# Side-chain substitutions in a minibinder against PilH

The starting design is a helical minibinder of 67 residues, modelled with its first two helices and their connecting loop against the bacterial protein PilH.

Target: MAIQKILICDDSPTDLANLKNALDGTDCILVTAVNGEEVVQKAKSEKPDVIFLDIVMPGMDGYAACRALRDDPETKSIPVIFVSSKHQKADRVWAQMQGAKDLIAKPFEAKEITDKLSAL

Starting design: SARERLTERVVVLVQLLAEPRLSPETRREMRAYFRSLGRRTRRAMKREVRKRLPLSAAEIDRLLNGN

Here is the predicted structure of the unmutated complex.
């Protein structure tokens, strides 16, 4: 699959910047979101090829956002890769049950991000 | 095995439900998953959680039922 557009979502400006920097060497279009409601809306409008999604966010968390994406025929097929700062093993199990493609633990190296992209 | 995978899932649910930063919507979905199991299965899984996590029966009930 050729990845052309990547949606990244994190409410932390630092973590969002880290994701951007990890992806800077790609030729992909990067779309950003800072909360769960925004990532769901932008998944519909931008139709990205993959979503990197933080789990713990105020309001609509990453699990709730992923569920909303899976419930909508327009977005259910877009692979979601979670980004998790706590409980990585438990998050991996629950994320898999929710249909997420994969999970990356924070803190991460750029190579981990690009490796997940290559595995798509 | 299917039983081992189910046990792991319920242990994971209890661990995640103890996380205070998850949204009420996410907690409802985790509890709904647990409630979708039959009554006999739910009792068996509570026993398995007690073996694996340092939680009382009351704590496990509170996390899984939301009371």
């Amino acid at each position: 699959m050729a990845i052309q557009k990547i949606l990244i979502c994190d409410d932390s400006p630092t973590d969002l910047a880290n994701l951007k920097n990890a992806l800077d060497g790609t030729d992909c279009i990067l779309v950003t979101a800072v909360n769960g409601e925004e990532v769901v809306q932008k998944a519909k409008s931008e139709k990205p090829d993959v979503i990197f999604l933080d789990i713990v966010m105020p309001g609509m968390d990453g699990y709730a956002a992923c569920r909303a994406l899976r419930d909508d025929p327009e977005t259910k097929s877009i692979p979601v890769i979670f980004v998790s700062s706590k409980h990585q093993k438990a998050d991996r199990v629950w994320a898999q049950m929710q249909g997420a493609k994969d999970l990356i633990a924070k803190p991460f190296e750029a190579k981990e991000i690009t490796d997940k992209l290559s595995a798509l | 095995s299917a039983r081992e995978r189910l046990t792991e899932r319920v242990v994971v649910l209890v661990q995640l439900l103890a996380e205070p930063r998850l949204s009420p919507e996410t907690r409802r979905e985790m509890r709904a998953y647990f409630r979708s199991l039959g009554r006999r299965t739910r009792r068996a899984m509570k026993r398995e959680v007690r073996k694996r996590l340092p939680l009382s029966a009351a704590e496990i009930d509170r996390l899984l039922n939301g009371n």

On the binder's first helix, Arg9, Val12, Leu13 and Leu16 cover a target patch of Ala90, Val93, Trp94 and Met97, which Met30 and Tyr33 reach from the second helix. Binder Ser23 and Thr26 hydrogen-bond to target Asp61, and binder Glu29 pairs with target Arg67.

All structures and changes in binding are computed, and none has been checked by experiment. Each trial alters the template, meaning the best design so far.

1. Does Ser23→Lys outperform the template? Prediction: no, it does far worse. This loop serine hydrogen-bonds to target Asp61 through both backbone and side chain. The lysine variant cannot be placed reliably, suggesting that a small polar group matters more here than an opposite charge.

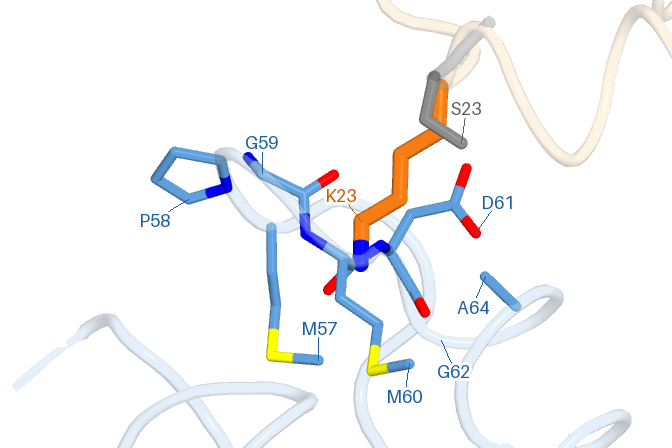
Ser23→Lys overlaid on the template's pose near target Asp61, with the old side chain gray, the new one orange and target residues blue. In every panel, a dashed line is a polar contact in that particular model; the text follows the consensus of the predictions, so the two can differ.

2. How does Glu19→Asp change the interaction? Prediction: it strengthens it greatly. The loop glutamate only grazes target Lys86 and His87, whereas the shorter aspartate forms a salt bridge with Lys86. Binder Arg21, Leu22 and Ser23 also gain contacts, so the whole loop may sit better. This variant becomes the template.

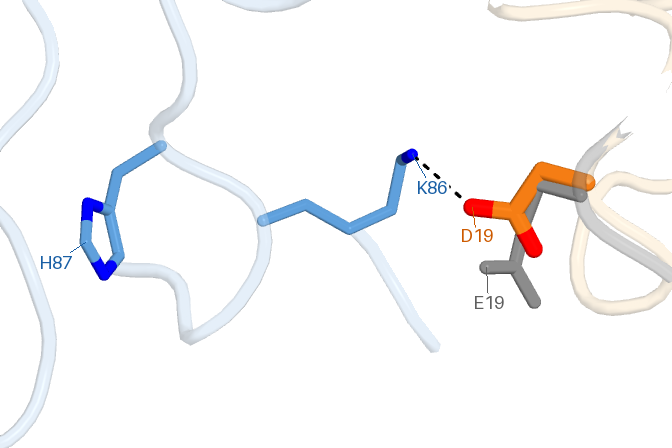
Glu19→Asp beside target Lys86 and His87.

3. Suppose Leu22→Ala + Tyr33→Phe are present: is the binder poorer? Prediction: yes, much poorer. In the loop, alanine gives up leucine's packing against target Tyr63 and Lys86. On the second helix, phenylalanine still meets target Met97 but lacks the hydroxyl. Either substitution could be responsible.

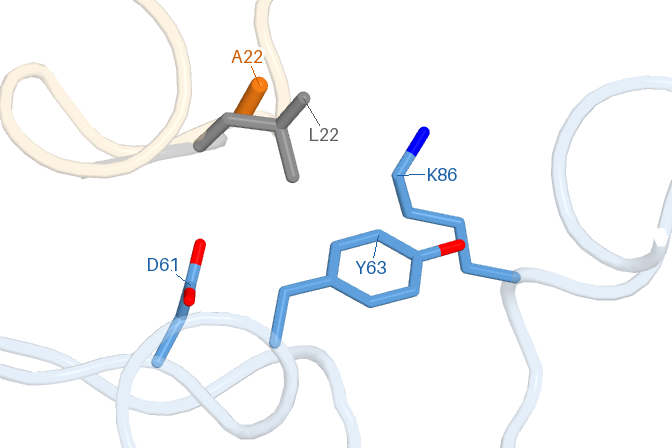
Leu22→Ala with target Asp61, Tyr63 and Lys86.

4. Does Val12→Ala favor binding or disfavor it? Prediction: it favors it. Alanine keeps valine's contacts with target Ala90 and Val93, which binder Gln15 and Glu8, respectively, now reach too. The smaller side chain probably lets the first helix settle closer. Ala12 is carried forward.

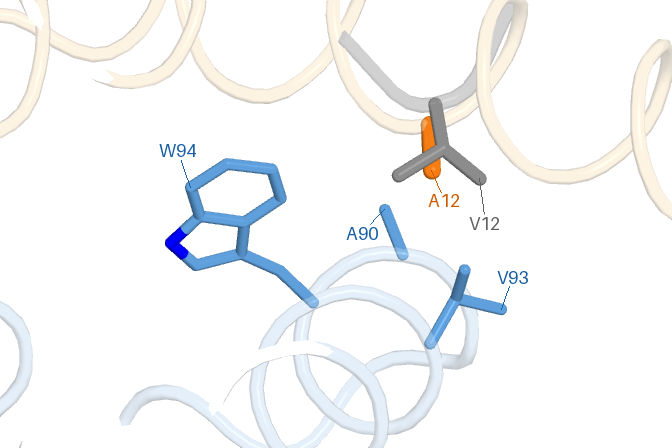
Val12→Ala facing target Ala90, Val93 and Trp94.

5. Does Ala12→Lys compromise binding? Prediction: yes, severely. Alanine fits against target Ala90 and Val93, but with lysine no dependable binding arrangement emerges. This nonpolar spot seems to lack room for a long, charged side chain.

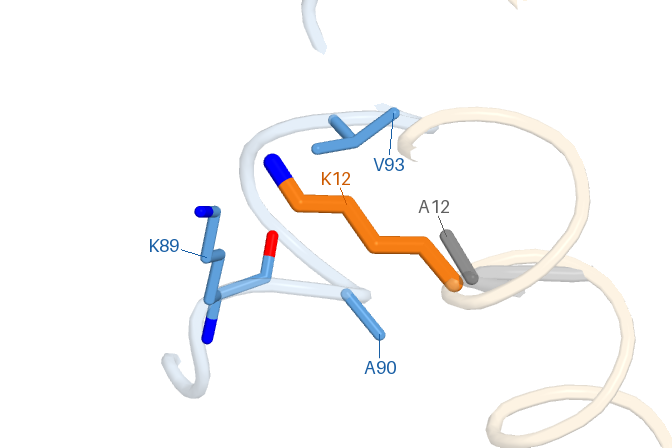
Ala12→Lys overlaid on the template's pose near target Lys89, Ala90 and Val93.

6. Is Asn65→Arg an improvement on the template? Prediction: no, the two are on par. Neither side chain makes lasting contact with the target from this site on the fourth helix, and asparagine stays.

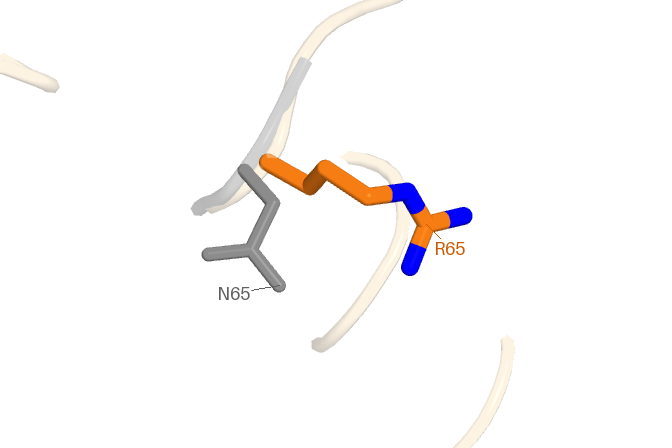
Asn65→Arg, with no target residue close enough to draw.

7. What does Leu22→Val do to the interaction? Prediction: it likely changes little. Leucine rests against target Tyr63 and Lys86, while valine just brushes target Asp61 and Lys86. Leucine's full reach therefore appears dispensable, although the template keeps it.

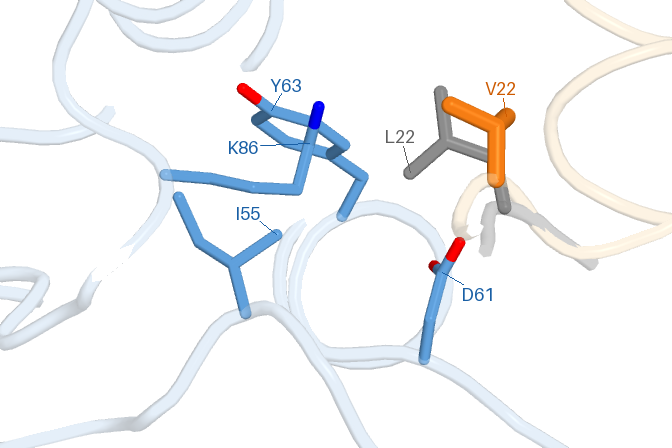
Leu22→Val among target Ile55, Asp61, Tyr63 and Lys86.

8. Would Leu13→Ile + Glu29→Asp make a poorer binder? Prediction: no, a better one. Isoleucine lies against target Trp94, as leucine does. On the second helix, aspartate preserves the salt bridge to target Arg67 and adds contact with Trp94. The fit around that ring may be snugger, though neither substitution is tested alone. Both enter the template.

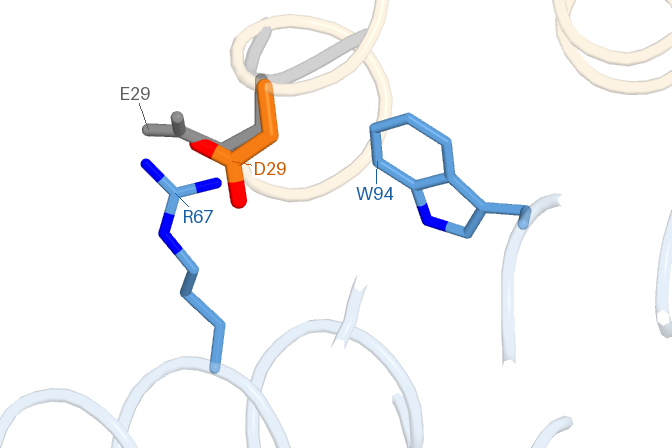
Glu29→Asp with target Arg67 and Trp94.

9. Does Ile13→Tyr help or hinder binding? Prediction: it hinders it greatly. Tyrosine still touches target Trp94, but binder Glu8 and Gln15 lose their target contacts. The bulky ring may push the first helix away.

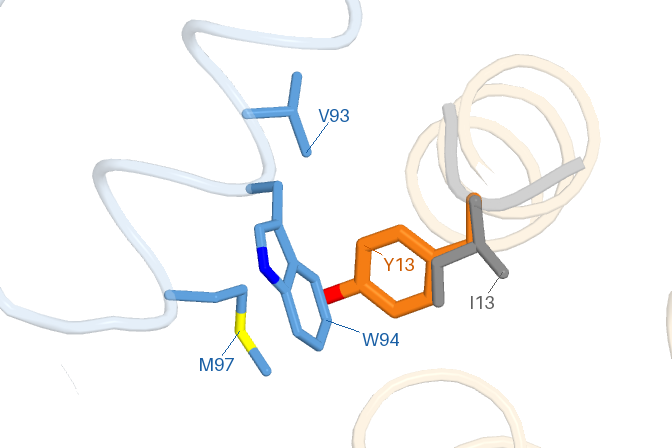
Ile13→Tyr near target Val93, Trp94 and Met97.

10. Does binding suffer with Met30→Phe? Prediction: yes, it does. Both side chains meet target Trp94, yet binder Glu8, Arg21 and Ser23 each lose a contact. A rigid ring perhaps adapts to the tryptophan less well than flexible methionine.

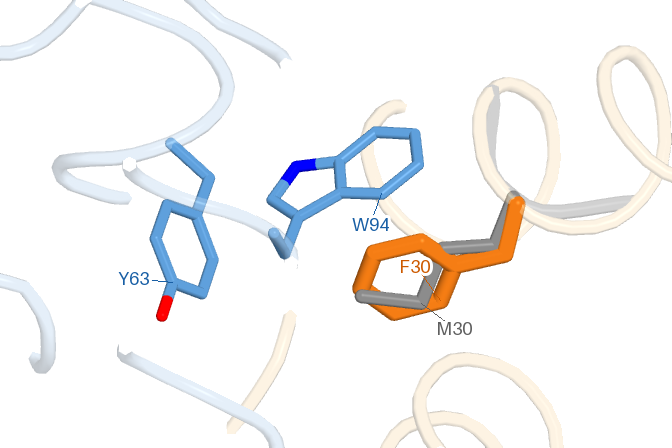
Met30→Phe beside target Tyr63 and Trp94.

11. Does Leu22→Asp beat the template? Prediction: no, it underperforms. Aspartate trades leucine's packing on target Tyr63 and Lys86 for a salt bridge to that lysine, but also lies near target Asp61. Repulsion between the two acids may outweigh the new pairing, and binder Thr26 loses a hydrogen bond to the backbone of target Ala64.

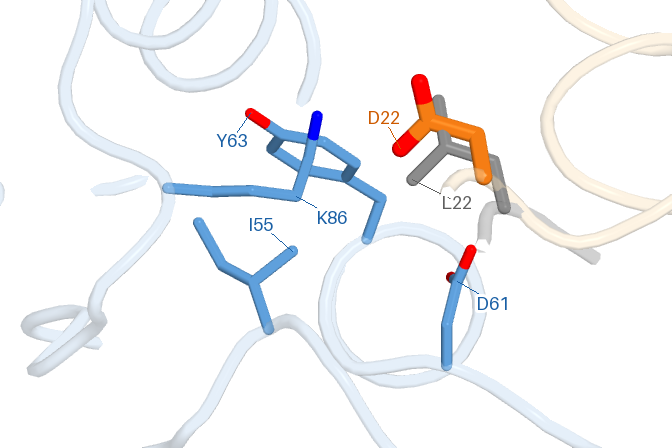
Leu22→Asp with target Asp61, Tyr63 and Lys86.

12. How would Glu25→Lys affect the interaction? Prediction: probably very little. Either side chain leans on target Ala64 from the second helix, and lysine's positive charge near target Arg67 seems tolerated. The template keeps glutamate.

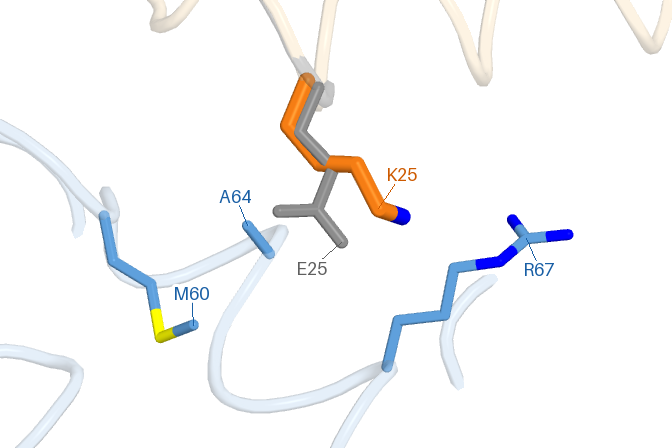
Glu25→Lys near target Met60, Ala64 and Arg67.

13. With Ile13→Leu + Asp29→Phe in place, is the binder poorer? Prediction: yes, it is. Leucine maintains contact with target Trp94. Phenylalanine spreads over target Tyr63, Ala64, Arg67 and Trp94 but cannot form aspartate's salt bridge. That loss plausibly hurts, though the return to leucine may contribute.

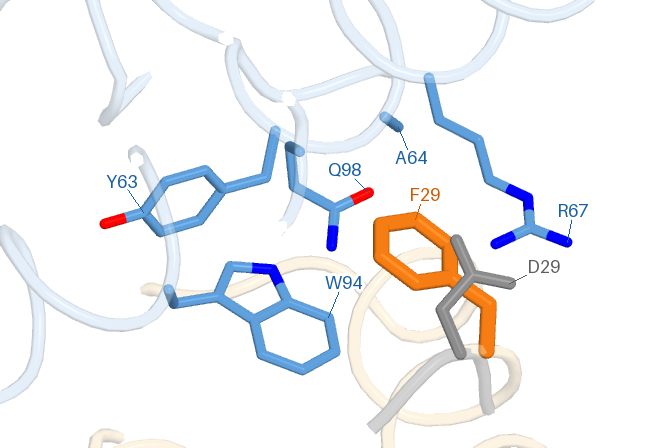
Asp29→Phe among target Tyr63, Ala64, Arg67 and Trp94.

14. Is Ile13→Tyr + Met30→Gln favorable or unfavorable for binding? Prediction: strongly unfavorable. Two nonpolar partners of target Trp94 are replaced, and the variant's position on the target becomes uncertain. Tyrosine alone is already very costly in trial 9, so glutamine's share is unknown.

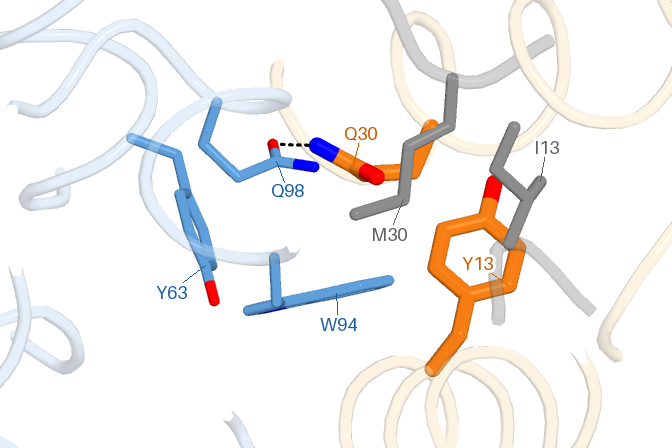
Ile13→Tyr + Met30→Gln with target Tyr63, Trp94 and Gln98.

15. Does Ile13→Met impair binding? Prediction: yes, sharply. Methionine still meets target Trp94, a contact that binder Asp29 loses and binder Tyr33 gains, while binder Glu8 stops packing against target Lys89. These modest shifts do not readily explain so large a drop.

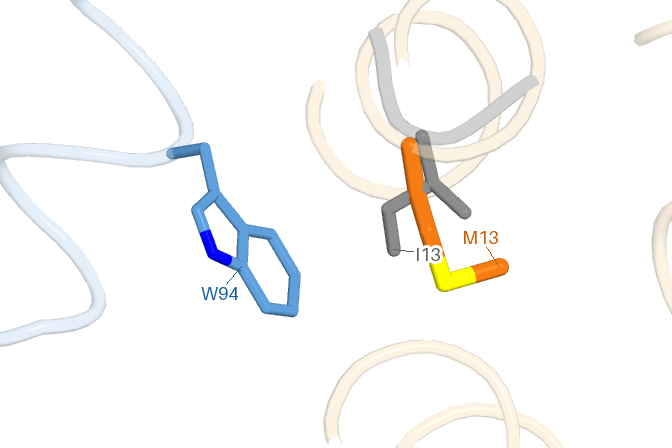
Ile13→Met against target Trp94.

16. Does Tyr33→Val surpass the template? Prediction: no, it falls far short. Valine retains tyrosine's contact with target Met97 and adds target Trp94, but binder Arg21 and Leu22 no longer pack against target Lys86. The smaller side chain may shift the binder at the loop's expense.

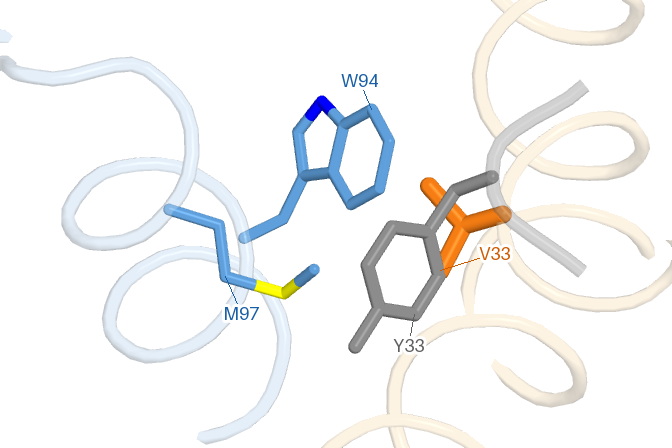
Tyr33→Val beside target Trp94 and Met97.

17. How does Leu16→Glu alter the interaction? Prediction: its strength is likely unchanged. Leucine touches target Ala90, Asp91 and Trp94. Glutamate leaves the tryptophan and brings like charge near Asp91, but gains a hydrogen bond to target Tyr63 and a salt bridge to target Lys86. The effects seem to cancel, and leucine stays.

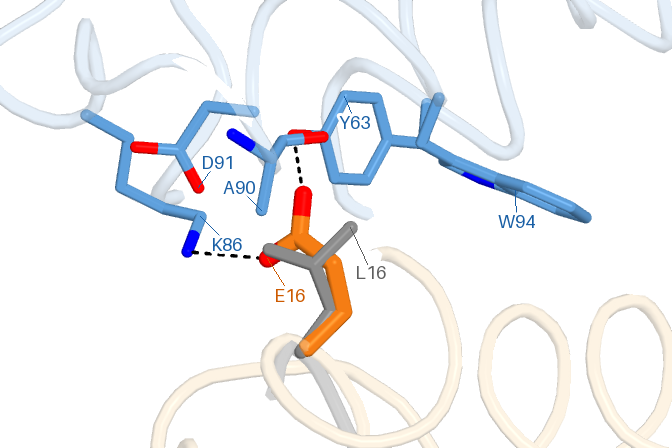
Leu16→Glu among target Tyr63, Lys86, Ala90, Asp91 and Trp94.

18. Suppose the binder carries Glu8→Asp: is it poorer? Prediction: no, about as good as before. From the first helix, glutamate touches target Val93 and forms a salt bridge with target Lys89, whereas aspartate only skims Val93. That bridge apparently adds little, and the template is unchanged.

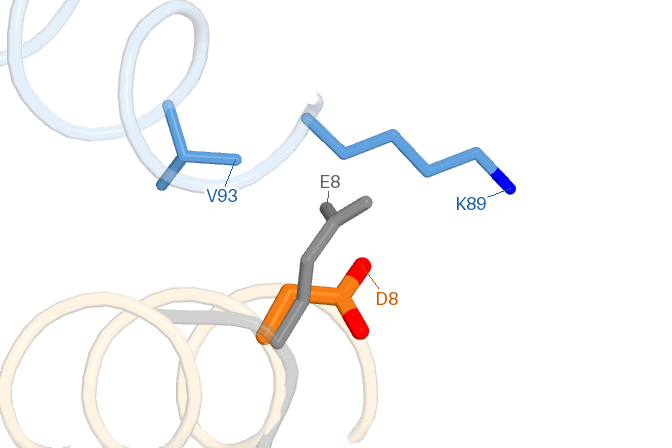
Glu8→Asp near target Lys89 and Val93.

The best design of the series carries Val12→Ala + Leu13→Ile + Glu19→Asp + Glu29→Asp. Its interface is modelled with confidence, and it is predicted to bind far better than the starting design.

Final design: SARERLTERVVAIVQLLADPRLSPETRRDMRAYFRSLGRRTRRAMKREVRKRLPLSAAEIDRLLNGN

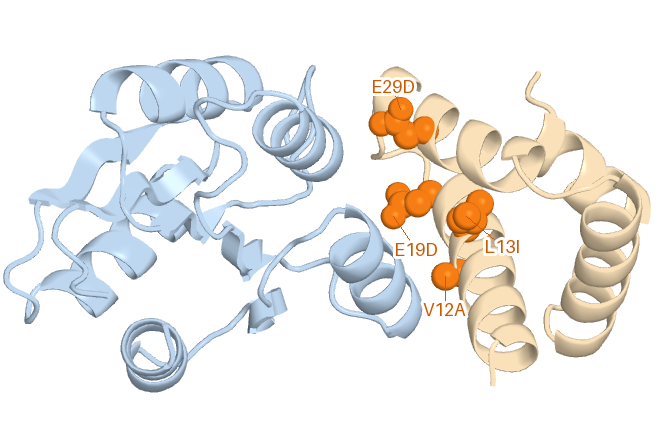
The final complex, with the target pale blue, the binder pale orange and side chains that differ from the start as orange spheres.

Against PilH, the predictions favor a close nonpolar fit over target Ala90, Val93, Trp94 and Met97. On the binder, that means a small alanine at 12, a branched isoleucine at 13, a flexible methionine at 30 and a large tyrosine at 33. They also favor short polar partners around this patch: binder Asp19 for target Lys86, binder Ser23 and Thr26 for target Asp61, and binder Asp29 for target Arg67. Binder position 22 suits leucine or valine, while 8, 16, 25 and 65 tolerate the one alternative tried at each.

The predictions argue against lysine at binder position 12 or 23, tyrosine or methionine at 13, aspartate at 22, phenylalanine at 30 and valine at 33. Less certainly, they also discourage giving up the acidic side chain at 29.